Substitutions in a minibinder against an Actinomycetes hydrogenase expression/formation protein

Target, hydrogenase expression/formation protein (possibly a single domain): MCLGIPGQVVRMLEGYGNQLALVDVVGEQRKVNVGMLPEDVSLEPGDWIVIHMGFAMEKVDEAGAEKAMAGLEMMGRSRTADDD

Starting minibinder: SPKENAKELLEFLGEQWVDIERNKDKLGELGEILKKKTLQQAKNIPGIELISDEEIKKILSDQAKKAKDPEDAEYYLNLGDIFVKELNQ

Predicted structure:
Amino acid sequence: MCLGIPGQVVRMLEGYGNQLALVDVVGEQRKVNVGMLPEDVSLEPGDWIVIHMGFAMEKVDEAGAEKAMAGLEMMGRSRTADDD
Amino acid sequence: SPKENAKELLEFLGEQWVDIERNKDKLGELGEILKKKTLQQAKNIPGIELISDEEIKKILSDQAKKAKDPEDAEYYLNLGDIFVKELNQ
Repeated sequence: MCLGIPGQVVRMLEGYGNQLALVDVVGEQRKVNVGMLPEDVSLEPGDWIVIHMGFAMEKVDEAGAEKAMAGLEMMGRSRTADDD
Repeated sequence: SPKENAKELLEFLGEQWVDIERNKDKLGELGEILKKKTLQQAKNIPGIELISDEEIKKILSDQAKKAKDPEDAEYYLNLGDIFVKELNQ
């Protein structure tokens, strides 16, 4: 089971074959490996991703980003299909 | 330049690999998945064909020299051999 930190895409980094993006993680910009994401997933500035070990594990919406942040703060994740 | 970008990405992947190795007990099967994907990404680095086997090993050995722990240094040196093997397939 993967625990992840939410990050917000600032921009794709040019010249790395779509494998690196600059991402804002809790107010700090970091290079993140986005090359694992499926080719049909595109990242735009403002998009949210969930990061584990420097890898973008998935693209999420704002609700998913809030859930990831809440899970990190509360030690646990919801185990139900509905998170609310 | 394409060659410089490829070297930088290879170094970045090297750091991720060592982080995965350092945490392998915690990561379990996920660690193996992430290592496999790292190797797949190395094969797809734009301009990777411009980097010789010797240069790959030098990049990883230079990272090993900067490592704080002997175990991390060993992980970097082993990765040099792994990258050369995988990138020649």

All structures and changes in binding described here are predictions, not measurements.

Design 1. L13M replaces a leucine in the binder's first helix that only grazes target N33. The predicted effect is negative, and the starting sequence remains the working design. Methionine brushes target Q19 and N33 without packing firmly against either. Its extra flexibility may cost something with little in return, though such faint contacts do not settle the cause.

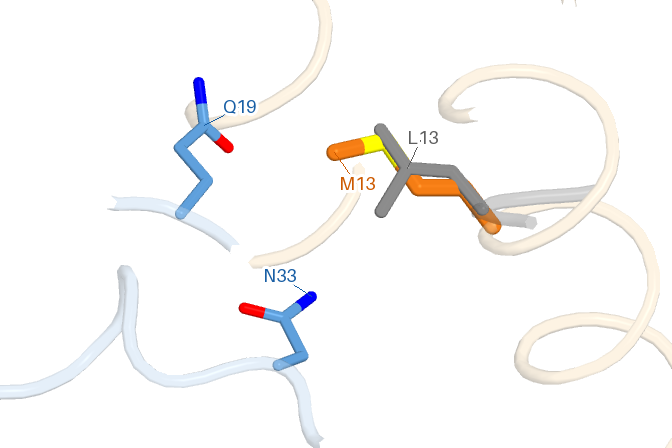
L13M near target Q19 and N33, with the old side chain in gray, the new one in orange and target residues in blue. In every panel, a dashed line is a polar contact in that particular model; a bond that most other predictions lack is treated as absent in the text.

Design 2. L9R alters a first-helix leucine that lies against target Y16, Q19 and L20. Predicted binding is much weaker, and the substitution is dropped. No reliable bound arrangement emerges. A long, charged side chain is probably hard to accommodate against the aromatic ring and leucine of this patch.

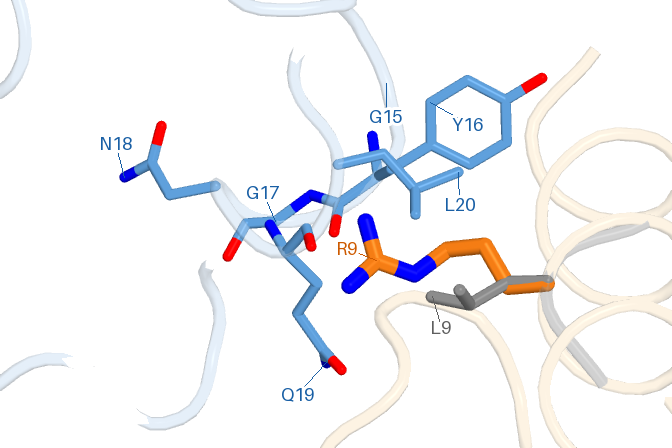
L9R overlaid on the working design's pose, with target G15 through L20.

Design 3. L34I changes a second-helix residue resting on target M36 and F55. The modelled interface deteriorates, so leucine stays. Isoleucine touches the same pair, and binder Q41 gains contact with target M36. However, binder Q16 loses its hydrogen bonds to the backbone of target M53 and G54, and binder I20 leaves F55. Branching close to the backbone may shift how the helices sit.

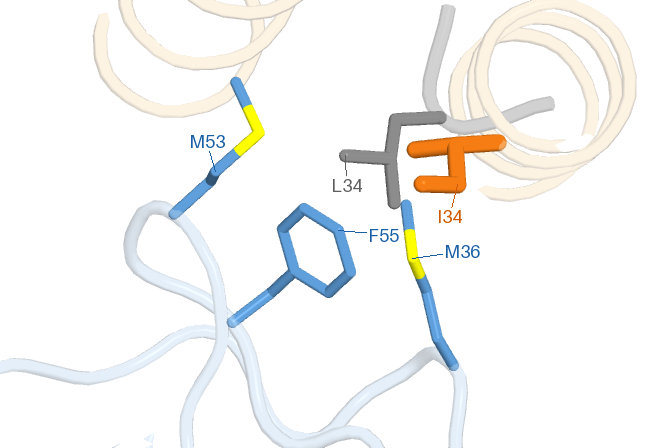
L34I with target M36, M53 and F55.

Design 4. K37T shortens a second-helix lysine that leans on target M36. The calculation strongly favors it, and this becomes the working design. Threonine keeps the contact and binder I33 now also meets M36, while binder N5, F12 and Q41 give up packing against target Y16, N33 and G35, respectively. A compact, uncharged residue plausibly lets the helix settle better beside the nonpolar methionine.

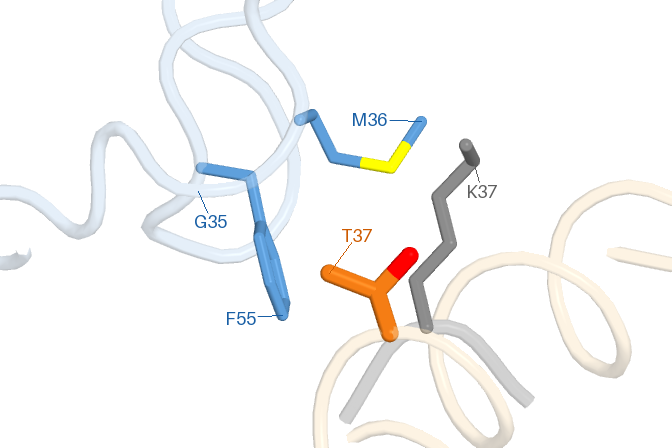
K37T with target G35, M36 and F55.

Design 5. N5F+L9I+Q16V+T38M spans the first two helices. Binder N5 skims target G15 and Y16, L9 contacts target Y16 and L20, and T38 just reaches target F55. Binder Q16 lies against target N33 and F55 and hydrogen-bonds to N33 and the M53 and G54 backbone. The predicted effect is strongly negative, and the set is discarded. The complex cannot be placed with confidence. Valine's inability to make the glutamine's hydrogen bonds is a plausible cause, but no substitution is isolated.

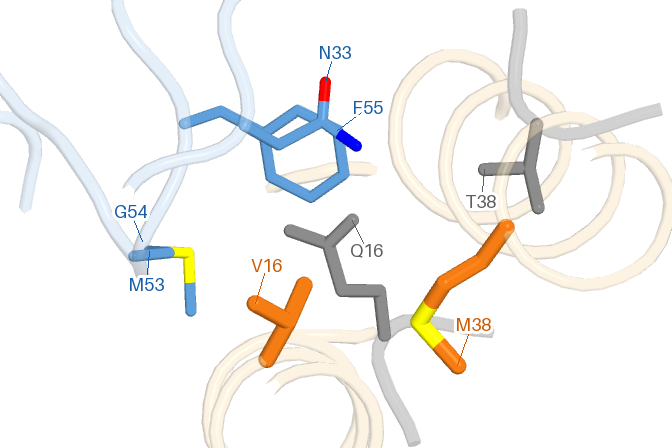
Q16V and T38M with target N33, M53, G54 and F55.

Design 6. F12N removes a first-helix aromatic ring that covers target L20 and K31. Predicted binding becomes far weaker, and phenylalanine is retained. Asparagine hydrogen-bonds to target N33, and binder E8 forms a salt bridge with K31. Meanwhile, the ring's packing disappears and binder Q16 loses its bonds to target N33 and G54. The new polar contacts apparently cannot replace a broad nonpolar surface.

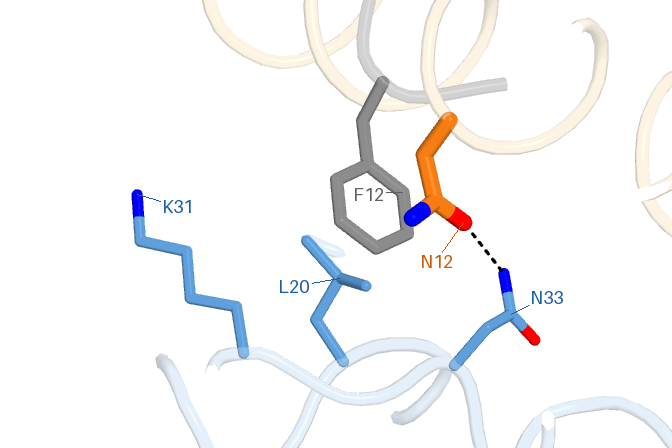
F12N with target L20, K31 and N33.

Design 7. F12I puts an aliphatic residue in place of the same ring on target L20 and K31. This is strongly disfavored by the calculation and is not kept. Isoleucine reaches only L20. The binder E8 salt bridge to K31 appears again, but binder I33 and L34 lose target M36 and M53, respectively. Hydrophobicity alone seems insufficient, perhaps because a flat ring can also span the hydrocarbon stem of K31.

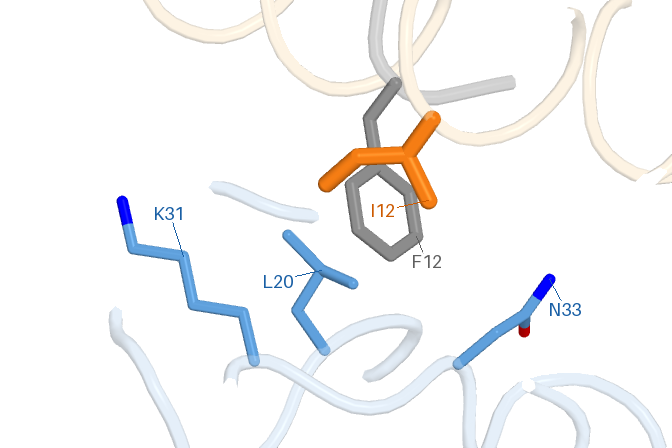
F12I with target L20, K31 and N33.

Design 8. L9M exchanges the leucine on target Y16 and L20 for methionine. Predicted binding is essentially unchanged, and the working design stands. Methionine adds contact with target Q19, while binder Q41 loses a backbone hydrogen bond to that residue. Given the arginine result, the site seems to accept a different shape if the side chain stays nonpolar.

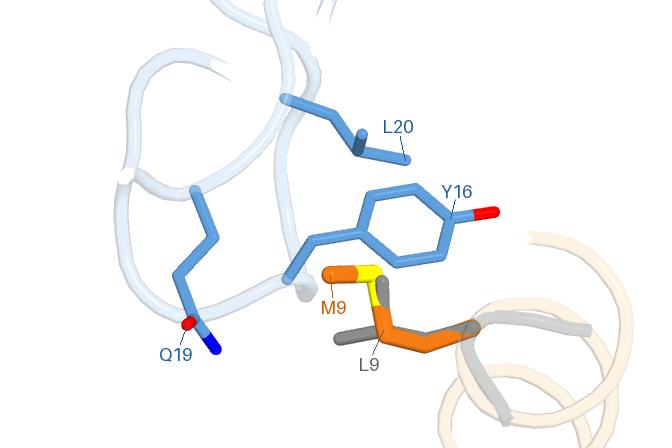
L9M with target Y16, Q19 and L20.

Design 9. Q41Y replaces a second-helix glutamine that rests on target Q19 and hydrogen-bonds to both Q19 and N33. The modelled interface deteriorates sharply, so glutamine stays. No dependable pose is found. A rigid ring probably fits poorly here and cannot reproduce the amide's bridge between the two target residues.

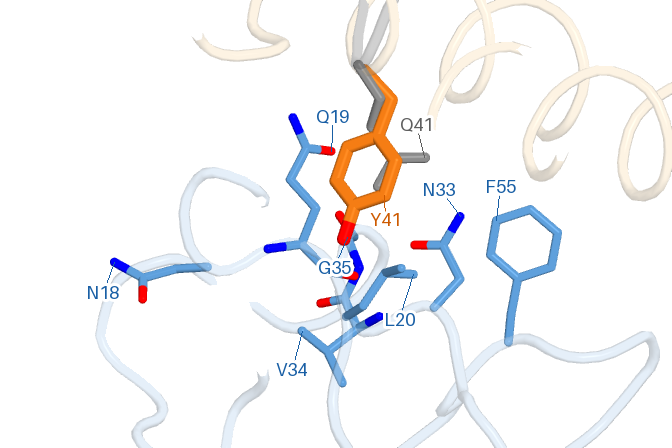
Q41Y overlaid on the working design's pose, with nearby target residues including Q19, N33, G35 and F55.

Design 10. E8P+L9D+Q16S+Q41N alters four contacting residues. Binder E8 hydrogen-bonds to target Y16, L9 sits on target Y16 and L20, Q16 bonds to target N33, M53 and G54, and Q41 links target Q19 and N33. Predicted binding is much weaker, and none is adopted. The bound arrangement is unresolved. Proline may disturb the helix, aspartate brings charge to a nonpolar patch, and serine and asparagine may be too short for the original bonds; their effects cannot be separated.

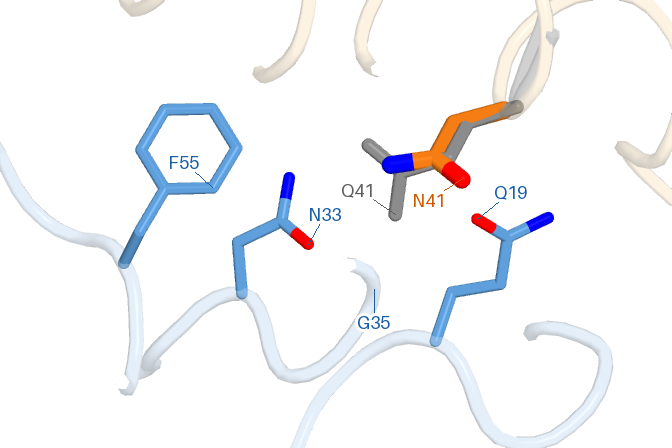
Q41N overlaid on the working design's pose, with target Q19, N33, G35 and F55.

Design 11. N23Y+I48V+D53E+Y75F includes one interface residue, first-helix N23, which touches target M53. Binder I48, in a loop, and D53 and Y75, in the third and fourth helices, have no persistent target contacts. The combination is heavily disfavored by the calculation and is set aside. Tyrosine only skims target M53, binder I33 loses target M36, and the other three positions stay out of contact. Either the bulky ring or changes within the binder's fold could be responsible.

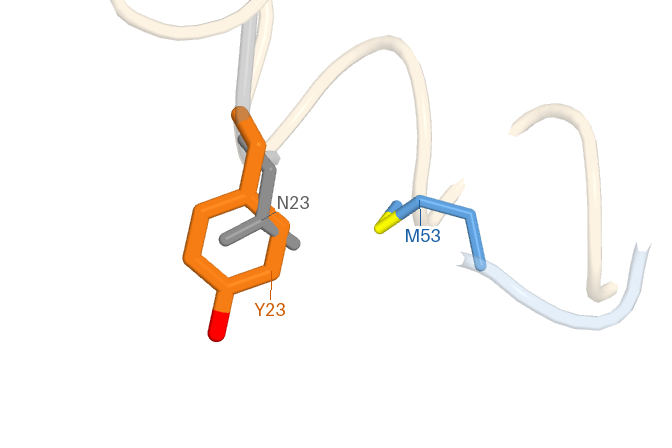
N23Y beside target M53.

Design 12. L34M revisits the leucine that now contacts target M36, M53 and F55. The modelled interface improves, and the substitution enters the working design. Methionine keeps the same partners, although binder I33 no longer packs against M36. The contacts alone do not explain the gain; an unbranched, flexible chain may conform to this hydrophobic cluster better than leucine or isoleucine.

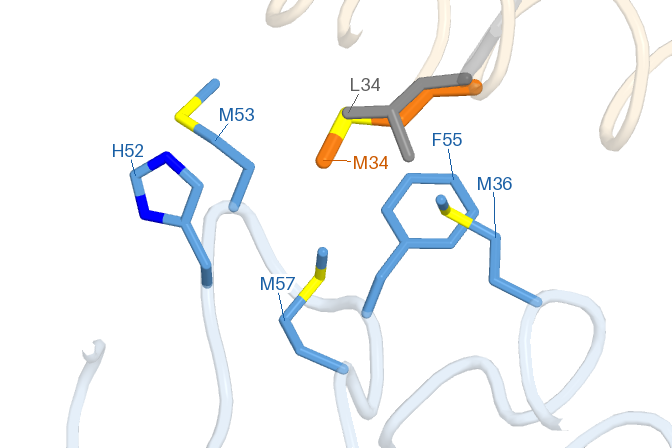
L34M with target M36, H52, M53, F55 and M57.

Design 13. F12M+L13I+L27I+I33T changes binder F12, on target L20 and K31, and L27, on target M53, along with L13 and I33, which lightly touch target N33 and M36, respectively. The predicted effect is large and negative, and the set is rejected. Binder M12 and I27 keep their partners, while I13 and T33 lose contact. Binder E8 pairs with target K31, and T37 comes away from target G35. Loss of the ring would fit designs 6 and 7, but the other substitutions may contribute.

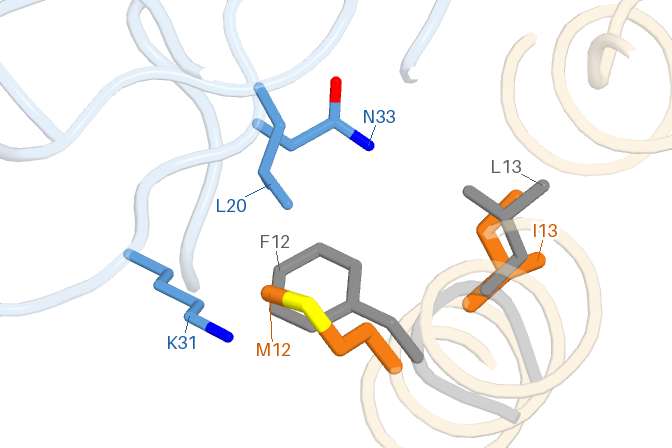
F12M and L13I with target L20, K31 and N33.

Design 14. Q41A truncates the glutamine bonded to target Q19 and N33. Predicted binding is substantially weaker, and glutamine again stays. Alanine still touches Q19 but makes neither hydrogen bond. Binder E8 also loses its bond to target Y16, and binder Q16 its packing on target N33, while T37 gains target F55. With both a larger and a smaller replacement disfavored, the amide's bonding probably matters here.

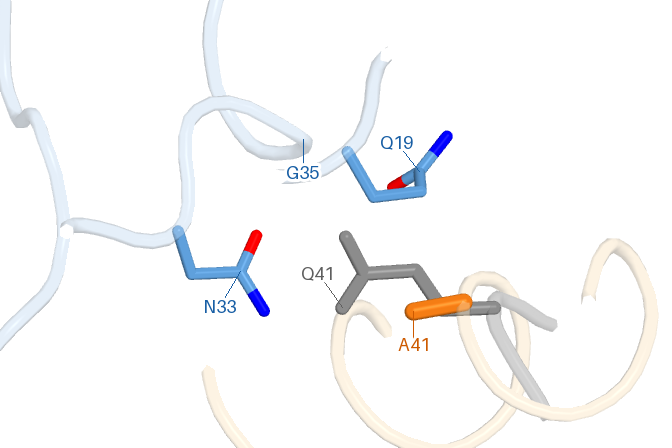
Q41A with target Q19, N33 and G35.

Design 15. E4G+L9F+T38I+I51V changes binder L9, on target Y16 and L20, and T38, at the edge of target F55; binder E4 and I51 make no lasting contact. Predicted binding is stronger, and all four are carried forward. Binder F9 contacts target Y16, Q19 and L20, and I38 packs against F55, while Q41 loses packing on Q19 but keeps its hydrogen bonds. Fuller nonpolar coverage is a likely explanation, although no substitution can be credited alone.

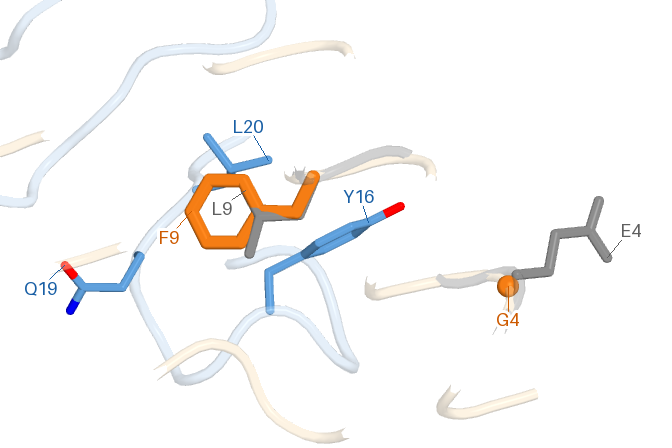
L9F and E4G, shown with target Y16, Q19 and L20.

Design 16. F12Y adds a hydroxyl to the ring on target L20 and K31. The predicted effect is neutral, so the working design keeps phenylalanine. Tyrosine preserves that packing, extends it to target N33 and hydrogen-bonds to the backbone of K31 and N33; binder T37 also gains target F55. The ring seems to be what counts, with the new bonds perhaps only repaying the cost of removing water from the hydroxyl.

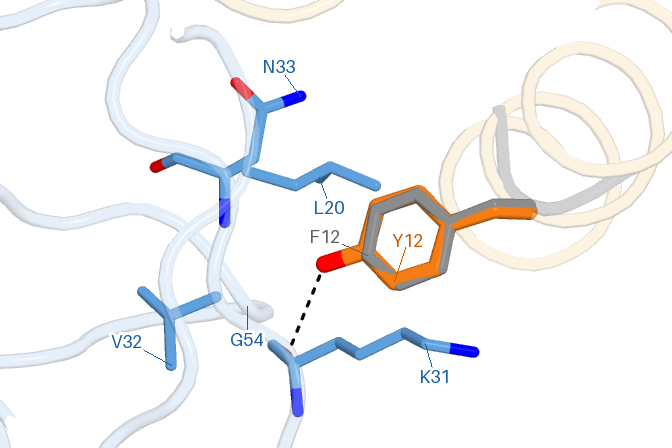
F12Y with target L20, K31, V32, N33 and G54.

Design 17. P46V replaces a loop proline that lies against target Y16 and G17. The modelled interface is about as favorable as before, and proline is kept. Valine makes no steady contact, and binder Q16 loses its bond to target M53, but binder N5 gains hydrogen bonds to the backbone of target E14 and G15. These changes may offset one another.

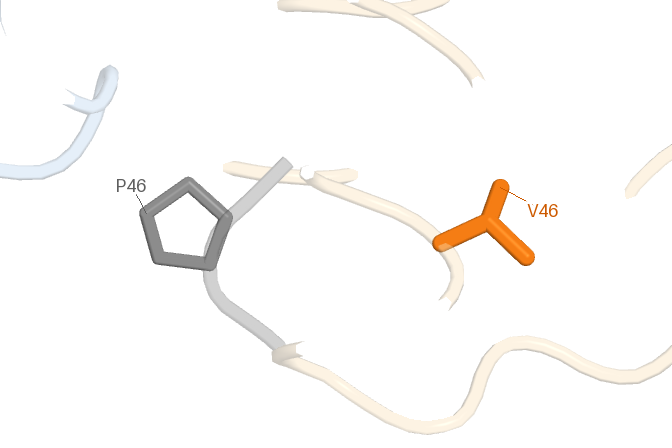
P46V with the previous binder overlaid on the new pose; no target residue is near enough to be drawn.

The best overall is design 15, which carries E4G+L9F+L34M+K37T+T38I+I51V. Its interface is modelled with confidence, and its predicted binding is much stronger than that of the starting design.

Final minibinder: SPKGNAKEFLEFLGEQWVDIERNKDKLGELGEIMKKTILQQAKNIPGIELVSDEEIKKILSDQAKKAKDPEDAEYYLNLGDIFVKELNQ

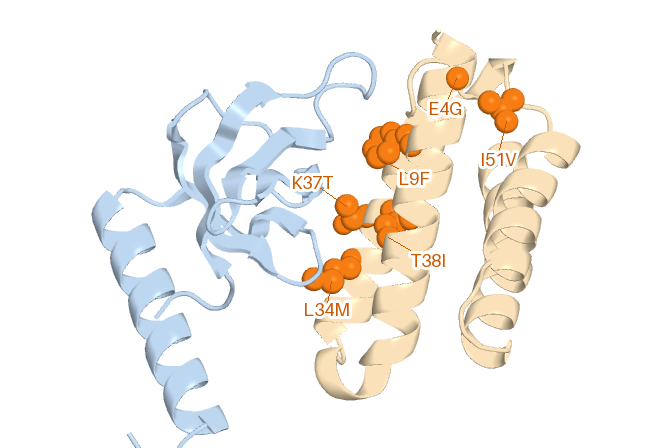
The final complex, with the target in pale blue, the binder in pale orange and side chains differing from the start as orange spheres.

The predictions favor two nonpolar patches with a hydrogen-bonded center. On the first patch, binder position 12 needs an aromatic ring, phenylalanine or tyrosine, over target L20 and K31. Position 9 suits a nonpolar residue against target Y16, Q19 and L20: leucine and methionine are comparable, and phenylalanine belongs to a favored combination. On the second patch, formed by target M36, M53 and F55, the calculation prefers methionine at binder position 34 and compact threonine over lysine at 37. Isoleucine at 38 adds packing, though it is never tested alone.

At the center, the predictions favor keeping binder Q41 bonded to target Q19 and N33. Binder Q16 bonds to target N33 and the M53 and G54 backbone and appears worth preserving, although it is replaced only in combinations. The calculation argues against arginine at binder position 9, smaller nonaromatic residues at 12, methionine at 13, isoleucine at 34, and tyrosine or alanine at 41. Extra hydrogen bonds or salt bridges do not by themselves improve predicted binding, particularly when they come at the expense of packing.